# Fitting a nanobody to a response regulator receiver domain

How does a binder cover exposed hydrophobic side chains while also satisfying the charges and backbone groups beside them? That is the problem posed by this site on a response regulator receiver domain-containing protein from Pseudomonadaceae, where a greasy helix face lies next to a strand, loops and both acidic and basic residues.

The target sequence: MNKILLIDDDEDILVELQESMMLLGFVCRCASNAKLALIELDRNPDIALIISDLRMPDQSGLRLLQILNERYTEGHRIPIIITSGHADMDDVITLFRNGAADFLPKPIHYEHLVEQLKRFFPEHQMG

The starting nanobody: QVQLVESGGGLVQPGRSLRLSCAASGYDISLYAVAWYRQAPGKQRELVASISSGGITLYADSVKGRFTISRDNGKNTVYLQMNSLKPEDTAVYYCNVEGRGYWGQGTQVTVSS

Predicted complex (target, then binder):
Amino acid sequence: MNKILLIDDDEDILVELQESMMLLGFVCRCASNAKLALIELDRNPDIALIISDLRMPDQSGLRLLQILNERYTEGHRIPIIITSGHADMDDVITLFRNGAADFLPKPIHYEHLVEQLKRFFPEHQMG
Amino acid sequence: QVQLVESGGGLVQPGRSLRLSCAASGYDISLYAVAWYRQAPGKQRELVASISSGGITLYADSVKGRFTISRDNGKNTVYLQMNSLKPEDTAVYYCNVEGRGYWGQGTQVTVSS
């Protein structure tokens, strides 16, 4: 079973996303900031997808992208989807130039989440 | 070994079209954003178009309405359809897996009467 790392400083959002992921049959790790996210990545080498908020109290999701690009310089880097409730076109351009795989505007609708998960885990049976 | 191979460039007259291809091997680009960049002599490399894993597209203002980026994940390939070409589109065109630094060798596009 593939693990997903969920990163958001809003604990209610983390709980809601984790519940949705569990219903879809995914195991999740959660982090409320970038520092804790890096710890989860070190402890869980089987994390295969990261879904991260753009804004976090210690570092932005953009800065997290940059750290991960430096950390995983060879082979496949774990794909990162960025979520935000407030992002303009310049933000989206910057996210992609820094290696975000895709972008999900908040609020995250269940069907859009399922579409993303099918792309990254095509062999997974949902639910 | 990761390789990106651009093709489809050439010499064309203004107003004509070209279709560039970026074929990847050794790396599954379907999970990542891929972009086309171009570099004209004496100028800095600039973003032309980008496409996300899920198909979100972005274009430089100078090419909006004339160029279309697309992807065929089954072929591990990204395309740039370039219509209504102008002399100012003359450049070497490169594809890149964003954030990974995987670049192709480039393909020359020359638009001249």
């Amino acid at each position: 079973m593939n693990k997903i790392l969920l990163i958001d400083d809003d604990e209610d959002i983390l709980v809601e996303l984790q519940e949705s992921m569990m219903l879809l049959g995914f195991v999740c790790r959660c982090a409320s900031n970038a520092k804790l996210a890096l710890i989860e990545l070190d402890r869980n080498p089987d994390i295969a997808l990261i879904i991260s908020d753009l804004r976090m109290p210690d570092q932005s999701g953009l800065r997290l992208l940059q750290i991960l690009n430096e950390r995983y310089t060879e082979g496949h880097r774990i794909p990162i989807i960025i979520t935000s409730g407030h992002a303009d076109m310049d933000d989206v351009i910057t996210l992609f130039r820094n290696g975000a795989a895709d972008f999900l505007p908040k609020p995250i609708h269940y069907e859009h989440l399922v579409e993303q998960l099918k792309r990254f885990f095509p062999e997974h049976q949902m639910g | 070994q990761v390789q990106l191979v651009e093709s489809g460039g050439g010499l064309v007259q203004p107003g004509r079209s070209l279709r560039l291809s970026c074929a990847a091997s050794g790396y599954d680009i379907s999970l990542y954003a891929v972009a086309w960049y171009r570099q004209a002599p004496g100028k800095q490399r600039e973003l032309v178009a980008s496409i996300s894993s899920g198909g979100i597209t972005l274009y430089a203002d100078s090419v909006k309405g004339r160029f279309t980026i697309s992807r065929d994940n089954g072929k591990n390939t990204v395309y740039l359809q370039m219509n209504s070409l102008k002399p100012e589109d003359t450049a070497v065109y490169y594809c890149n897996v964003e954030g990974r630094g995987y670049w192709g060798q480039g393909t020359q596009v020359t638009v001249s009467s």

All structures and binding effects here are model predictions, and experiments might show something different. Numbering runs sequentially along each chain, without an antibody numbering scheme.

At the start, the nanobody's CDR2 loop rests on the target's helix around F96 and hydrogen bonds to A101 and D102, while CDR1 and CDR3 reach the target loop around R77. In each step, a script mutates the nanobody, and the result is compared with the reference, the best design so far.

1. What does L58P do in CDR2? Prediction: The nanobody binds more tightly. L58 lies against the target's M89, V92, I93 and F96, and proline keeps all of these but V92. The backbone of binder S53 also gains a hydrogen bond to target R119. Proline's compact, nonpolar ring suits this hydrophobic face, and its rigidity may help position the loop. L58P joins the reference.

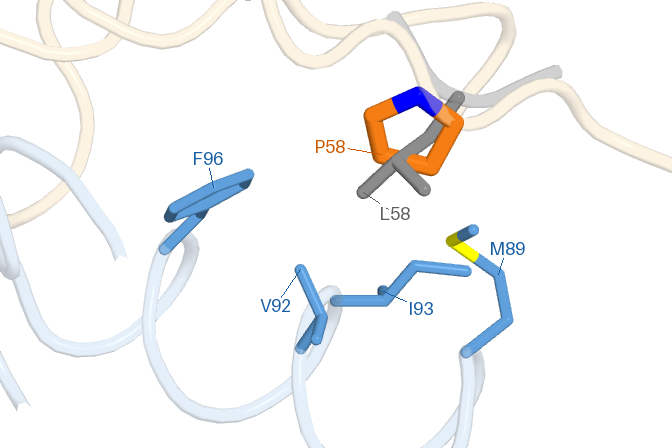
L58P beside target M89, V92, I93 and F96, with the old side chain in gray, the new one in orange and target residues in blue. Here and below, any dashes link polar atoms that lie close in one sampled model; the discussion ignores those that don't recur across predictions.

2. How does Y27F, which removes a hydroxyl from CDR1, fare? Prediction: Affinity decreases. Y27 rests against target H76, whereas phenylalanine finds no lasting partner. Binder Y102 picks up target E74, but P58 loses target M89 and R100 loses its hydrogen bond to the target's G75 backbone. The small change seems to shift contacts across the interface. Tyrosine stays.

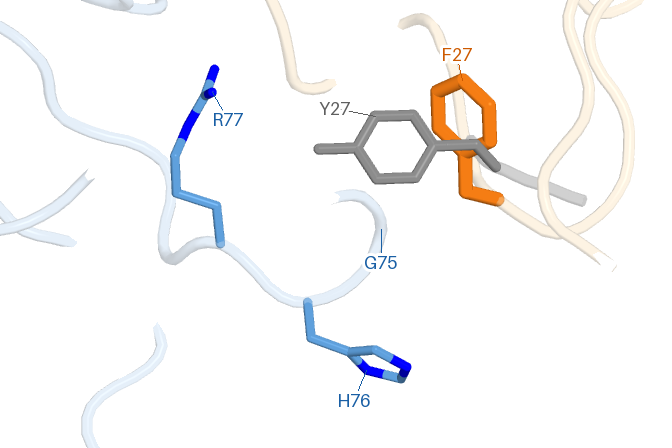
Y27F near target G75, H76 and R77.

3. What happens with S52Y in CDR2 and G99L in CDR3? Prediction: The pair is much less likely to bind. Binder S52 touches target F96 and hydrogen bonds to D102, while binder G99 only grazes the target around R77 and R97. With both enlarged, the model finds no reliable binding arrangement. Crowding is plausible at either position, and neither mutation is kept.

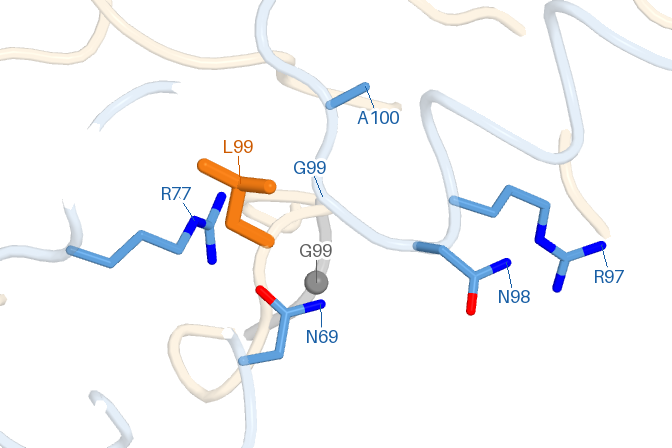
G99L, overlaid on the earlier design's pose, near target N69, R77, R97 and G99.

4. What is the effect of R100L in CDR3? Prediction: Binding becomes much weaker. Although it sits near the like charge of target R77, R100 hydrogen bonds to the backbone of target T73 and G75. Leucine cannot replace those bonds and makes no stable contact. Binder Y27 and L31 also lose target H76 and P79, respectively. Arginine's bonds appear to outweigh any repulsion, and it remains.

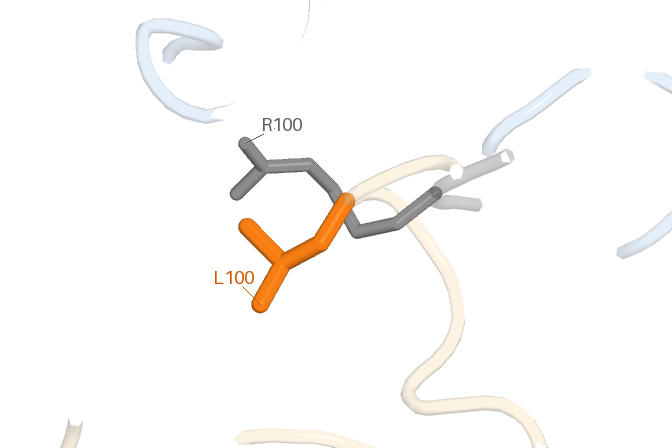
R100L, with the old binder overlaid on the new pose and no target residue near enough to draw.

5. How do V34M in CDR1 and I56L in CDR2 work together? Prediction: Affinity increases. Neither valine nor methionine at 34 touches the target consistently, and leucine at 56 covers target F96 and F103 just as isoleucine does. The new contacts are in CDR1, where the D28 backbone hydrogen bonds to target H76 and Y32 settles against it. The loops may be subtly repositioned, though neither mutation can take the credit alone. Both are carried forward.

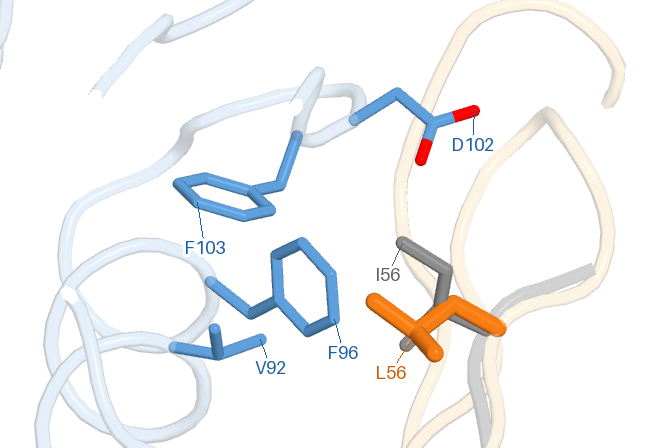
I56L beside target V92, F96, D102 and F103.

6. What follows from combining Y27N with G99I? Prediction: Binding is far less likely. In the reference, Y27 leans on target H76, and binder G99 forms a backbone-to-backbone hydrogen bond with target R97. The variant has no dependable pose. Losing the aromatic ring could matter, as could forcing a branched side chain into a close backbone approach. The reference is unchanged.

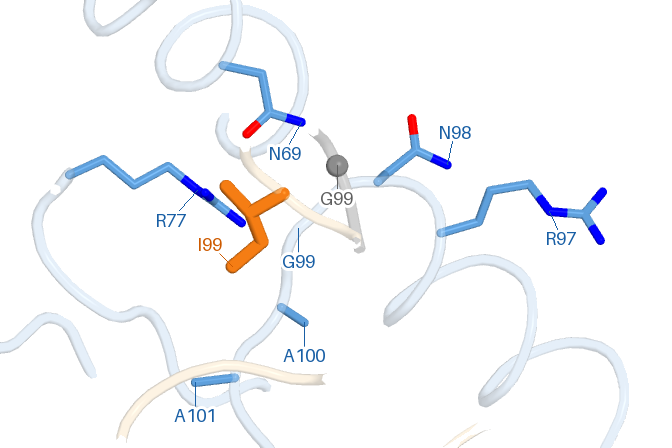
G99I, overlaid on the earlier design's pose, near target N69, R77, R97 and A101.

7. What does S53F do in the middle of CDR2? Prediction: The nanobody is much less likely to bind. S53 hydrogen bonds to the target's A101 backbone and D102, and its own backbone bonds to target R119. With phenylalanine, the model cannot place the nanobody with confidence. The ring has no hydroxyl to offer and probably takes up too much room beside the strand. Serine stays.

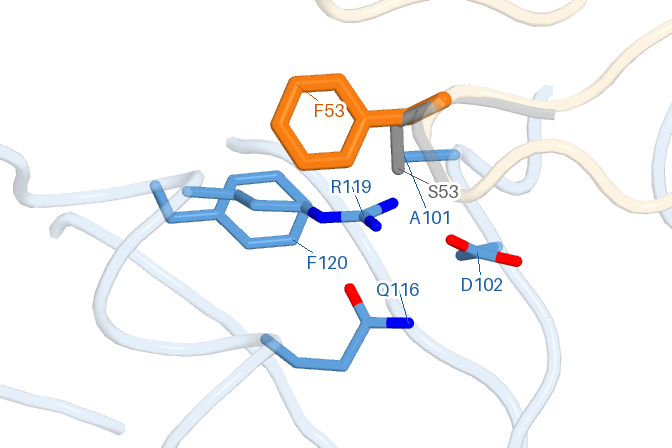
S53F near target A101, D102, R119 and F120.

8. How does the design respond to E98Y in CDR3? Prediction: The likelihood of binding falls sharply. E98 lies against target F96 and R97, with its backbone hydrogen bonded to target R77. Tyrosine leaves no convincing complex. It adds bulk and removes a negative charge near two target arginines, and either change might be costly. Glutamate is retained.

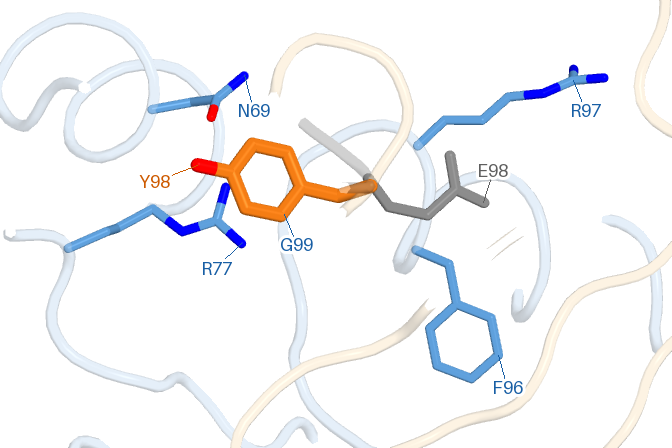
E98Y near target R77, F96 and R97.

9. What comes of adding two acids, S52D and R100E? Prediction: This variant is far less likely to bind. No trustworthy pose emerges, but the reference suggests two difficulties. Aspartate at 52 would face the like charge of target D102, serine's hydrogen bond partner. Glutamate at 100 might attract target R77, yet it cannot donate arginine's hydrogen bonds to the T73 and G75 backbone. The pair is dropped.

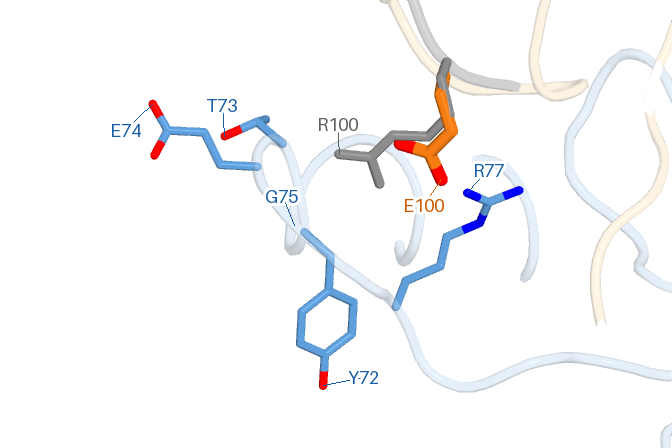
R100E, overlaid on the earlier design's pose, near target T73, E74, G75 and R77.

10. What about Y27I together with G54R? Prediction: Binding is again much less likely. Y27 contacts target H76, and the backbone of binder G54 hydrogen bonds to target D102. Arginine could in principle pair with that acid, but it may crowd the CDR2 turn or repel nearby target R119. The variant's pose is too uncertain to tell, and isoleucine could also be responsible. Neither is adopted.

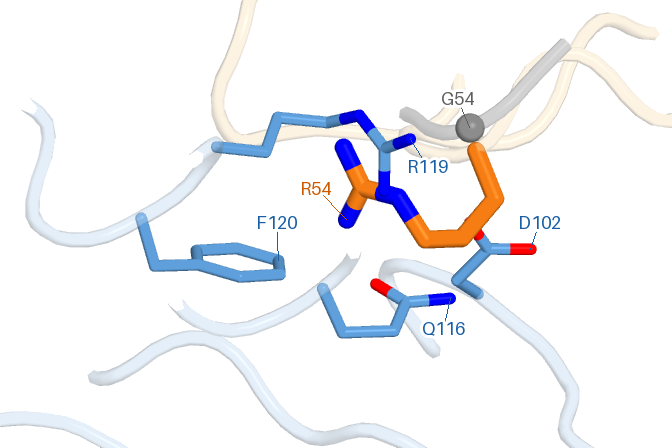
G54R, overlaid on the earlier design's pose, near target D102, Q116, R119 and F120.

11. How does Y27F fare now that M34 and L56 are present? Prediction: The nanobody binds much more tightly. Position 27 trades target H76 for E74. Binder V2 also meets E74, Y32 hydrogen bonds to it, and L31 reaches target R77. In exchange, D28 loses its bond to H76, while Y32 gives up its packing on H76 and its bond to the R77 backbone. The contrast with step 2 suggests that the step 5 mutations let phenylalanine support a different fit against this loop. Y27F enters the reference.

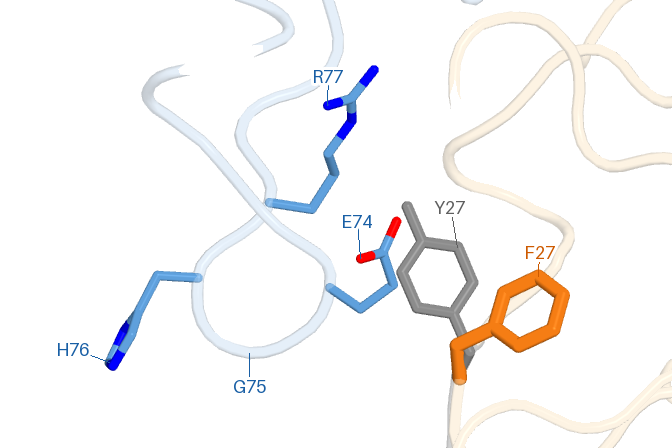
Y27F beside target E74, G75, H76 and R77.

12. What does S52A change in CDR2? Prediction: Affinity decreases steeply. Alanine still touches target F96 but loses serine's contact and hydrogen bond with D102. Farther away, binder F27 and Y32 lose interactions with target E74, and L31 leaves R77, although Y32 and E98 regain hydrogen bonds to R77. Since alanine adds no bulk, the missing hydroxyl is the likely cause. S52 is kept.

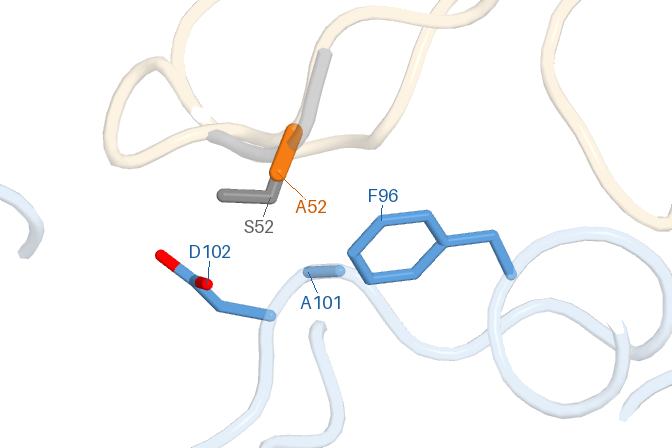
S52A beside target F96, A101 and D102.

13. What is the result of pairing Y32R with G99V? Prediction: Binding is much weaker. Y32 hydrogen bonds to target E74 and lies against E74 and R77. Arginine forms a salt bridge with E74 but brings positive charge close to R77. Valine touches R77 while losing glycine's backbone bonds to target N69 and R97. Binder F27 and L31 lose contacts too. The salt bridge apparently cannot make up for the combined disruption, so the reference stands.

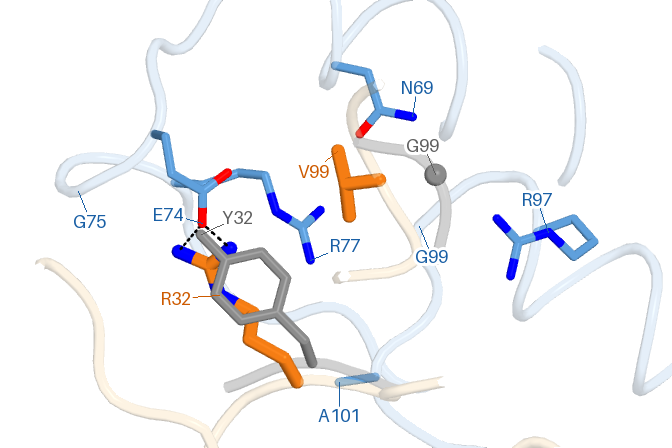
Y32R and G99V near target N69, E74, R77 and R97.

14. What happens when CDR2 takes S53Y? Prediction: The nanobody is far less likely to bind. Here S53 nestles against target A101 and F120 and hydrogen bonds to A101 and D102. Tyrosine, like phenylalanine, yields no well-defined complex. It has a hydroxyl, but at the far end of a large ring, suggesting that this spot needs a small side chain. Serine remains.

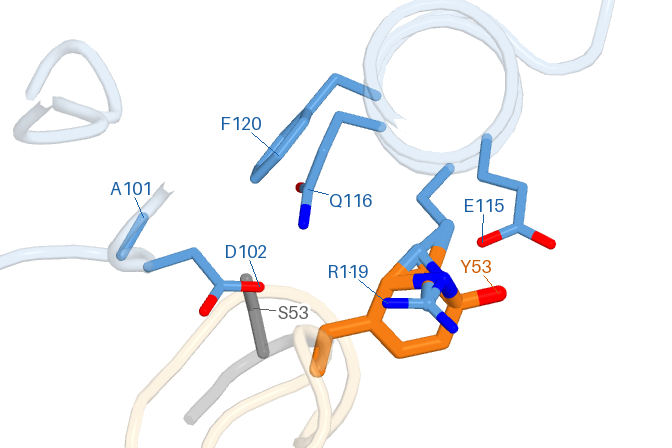
S53Y near target A101, D102, R119 and F120.

15. How do S30L in CDR1 and R100Y in CDR3 perform? Prediction: Affinity decreases greatly. S30 only brushes target F120, and leucine gains a contact with target R119. However, R100 by now has a salt bridge with target E74 and a hydrogen bond to the N69 backbone, whereas tyrosine merely skims the loop. Binder Y32 and E98 gain bonds to target R77, but F27 and L31 lose contacts. Step 4 makes arginine's removal the likelier cause, though leucine is not tested alone. Both are discarded.

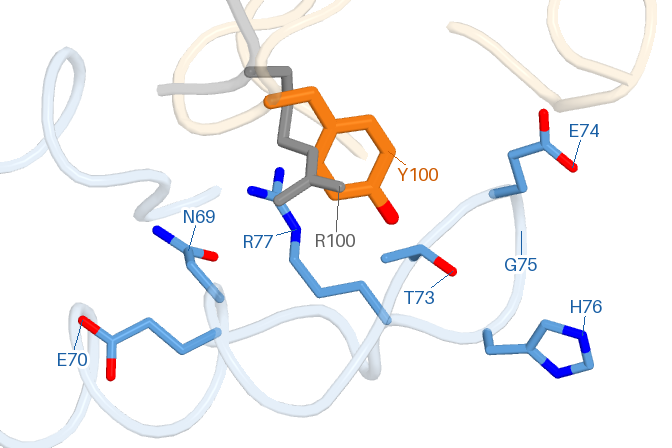
R100Y near target N69, T73, E74 and R77.

16. What does swapping an acid for an amide, E98Q, do? Prediction: The nanobody binds much more weakly. Glutamine touches target F96 and R97 just as glutamate does, so local contacts do not explain the drop. Elsewhere, binder V2 and F27 lose target E74, and L31 loses R77. Together with E98Y, this suggests that negative charge helps near the target's arginines, even without a modelled salt bridge. E98 stays.

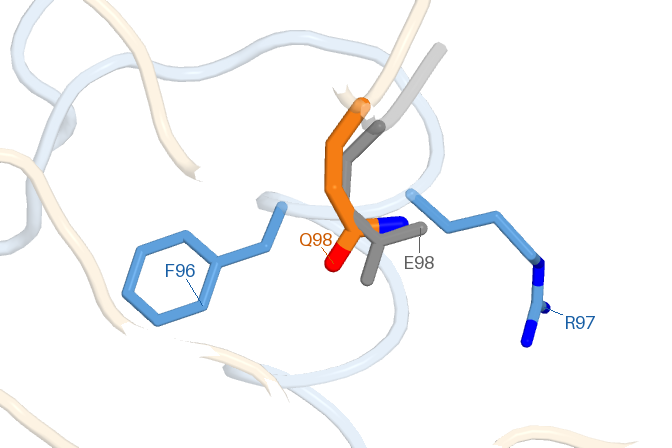
E98Q beside target F96 and R97.

The best design is the reference from step 11, carrying Y27F, V34M, I56L and L58P. It has a confidently modelled interface and is predicted to bind much more tightly than the starting nanobody.

Its sequence: QVQLVESGGGLVQPGRSLRLSCAASGFDISLYAMAWYRQAPGKQRELVASISSGGLTPYADSVKGRFTISRDNGKNTVYLQMNSLKPEDTAVYYCNVEGRGYWGQGTQVTVSS

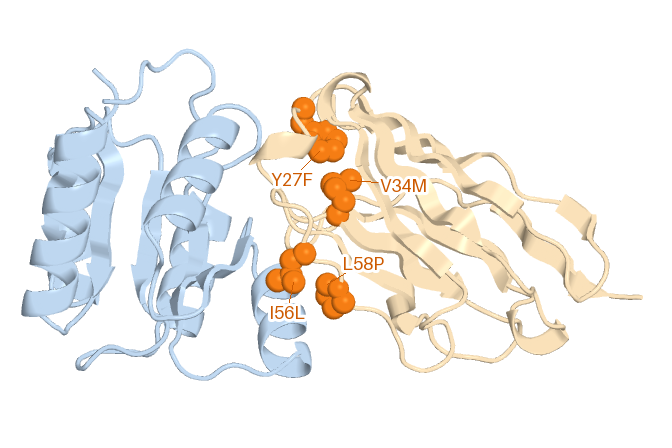
The final complex, with the target in pale blue, the nanobody in pale orange and the side chains that differ from the start as orange spheres.

What does this target want from a binder? Over its M89, I93, F96 and F103, the predictions favor nonpolar side chains, supplied by binder P58 and L56 with help from A33 and framework L47. At target A101 and D102, they favor small hydrogen-bonding residues, serine at binder positions 52 and 53, alongside G54.

Around target E74, the favored arrangement combines hydrogen bonds from binder Y32 and Y102, a salt bridge from R100 and packing by F27, whose benefit appears only with M34 and L56 present. Near target R97, the model prefers the acidic E98. Glycine looks the safest choice at binder 54 and 99, although each is only replaced alongside another mutation.

The predictions argue against aromatic rings at binder position 53, removing the S52 hydroxyl, neutralizing E98, or giving up R100 simply because the target has an arginine nearby.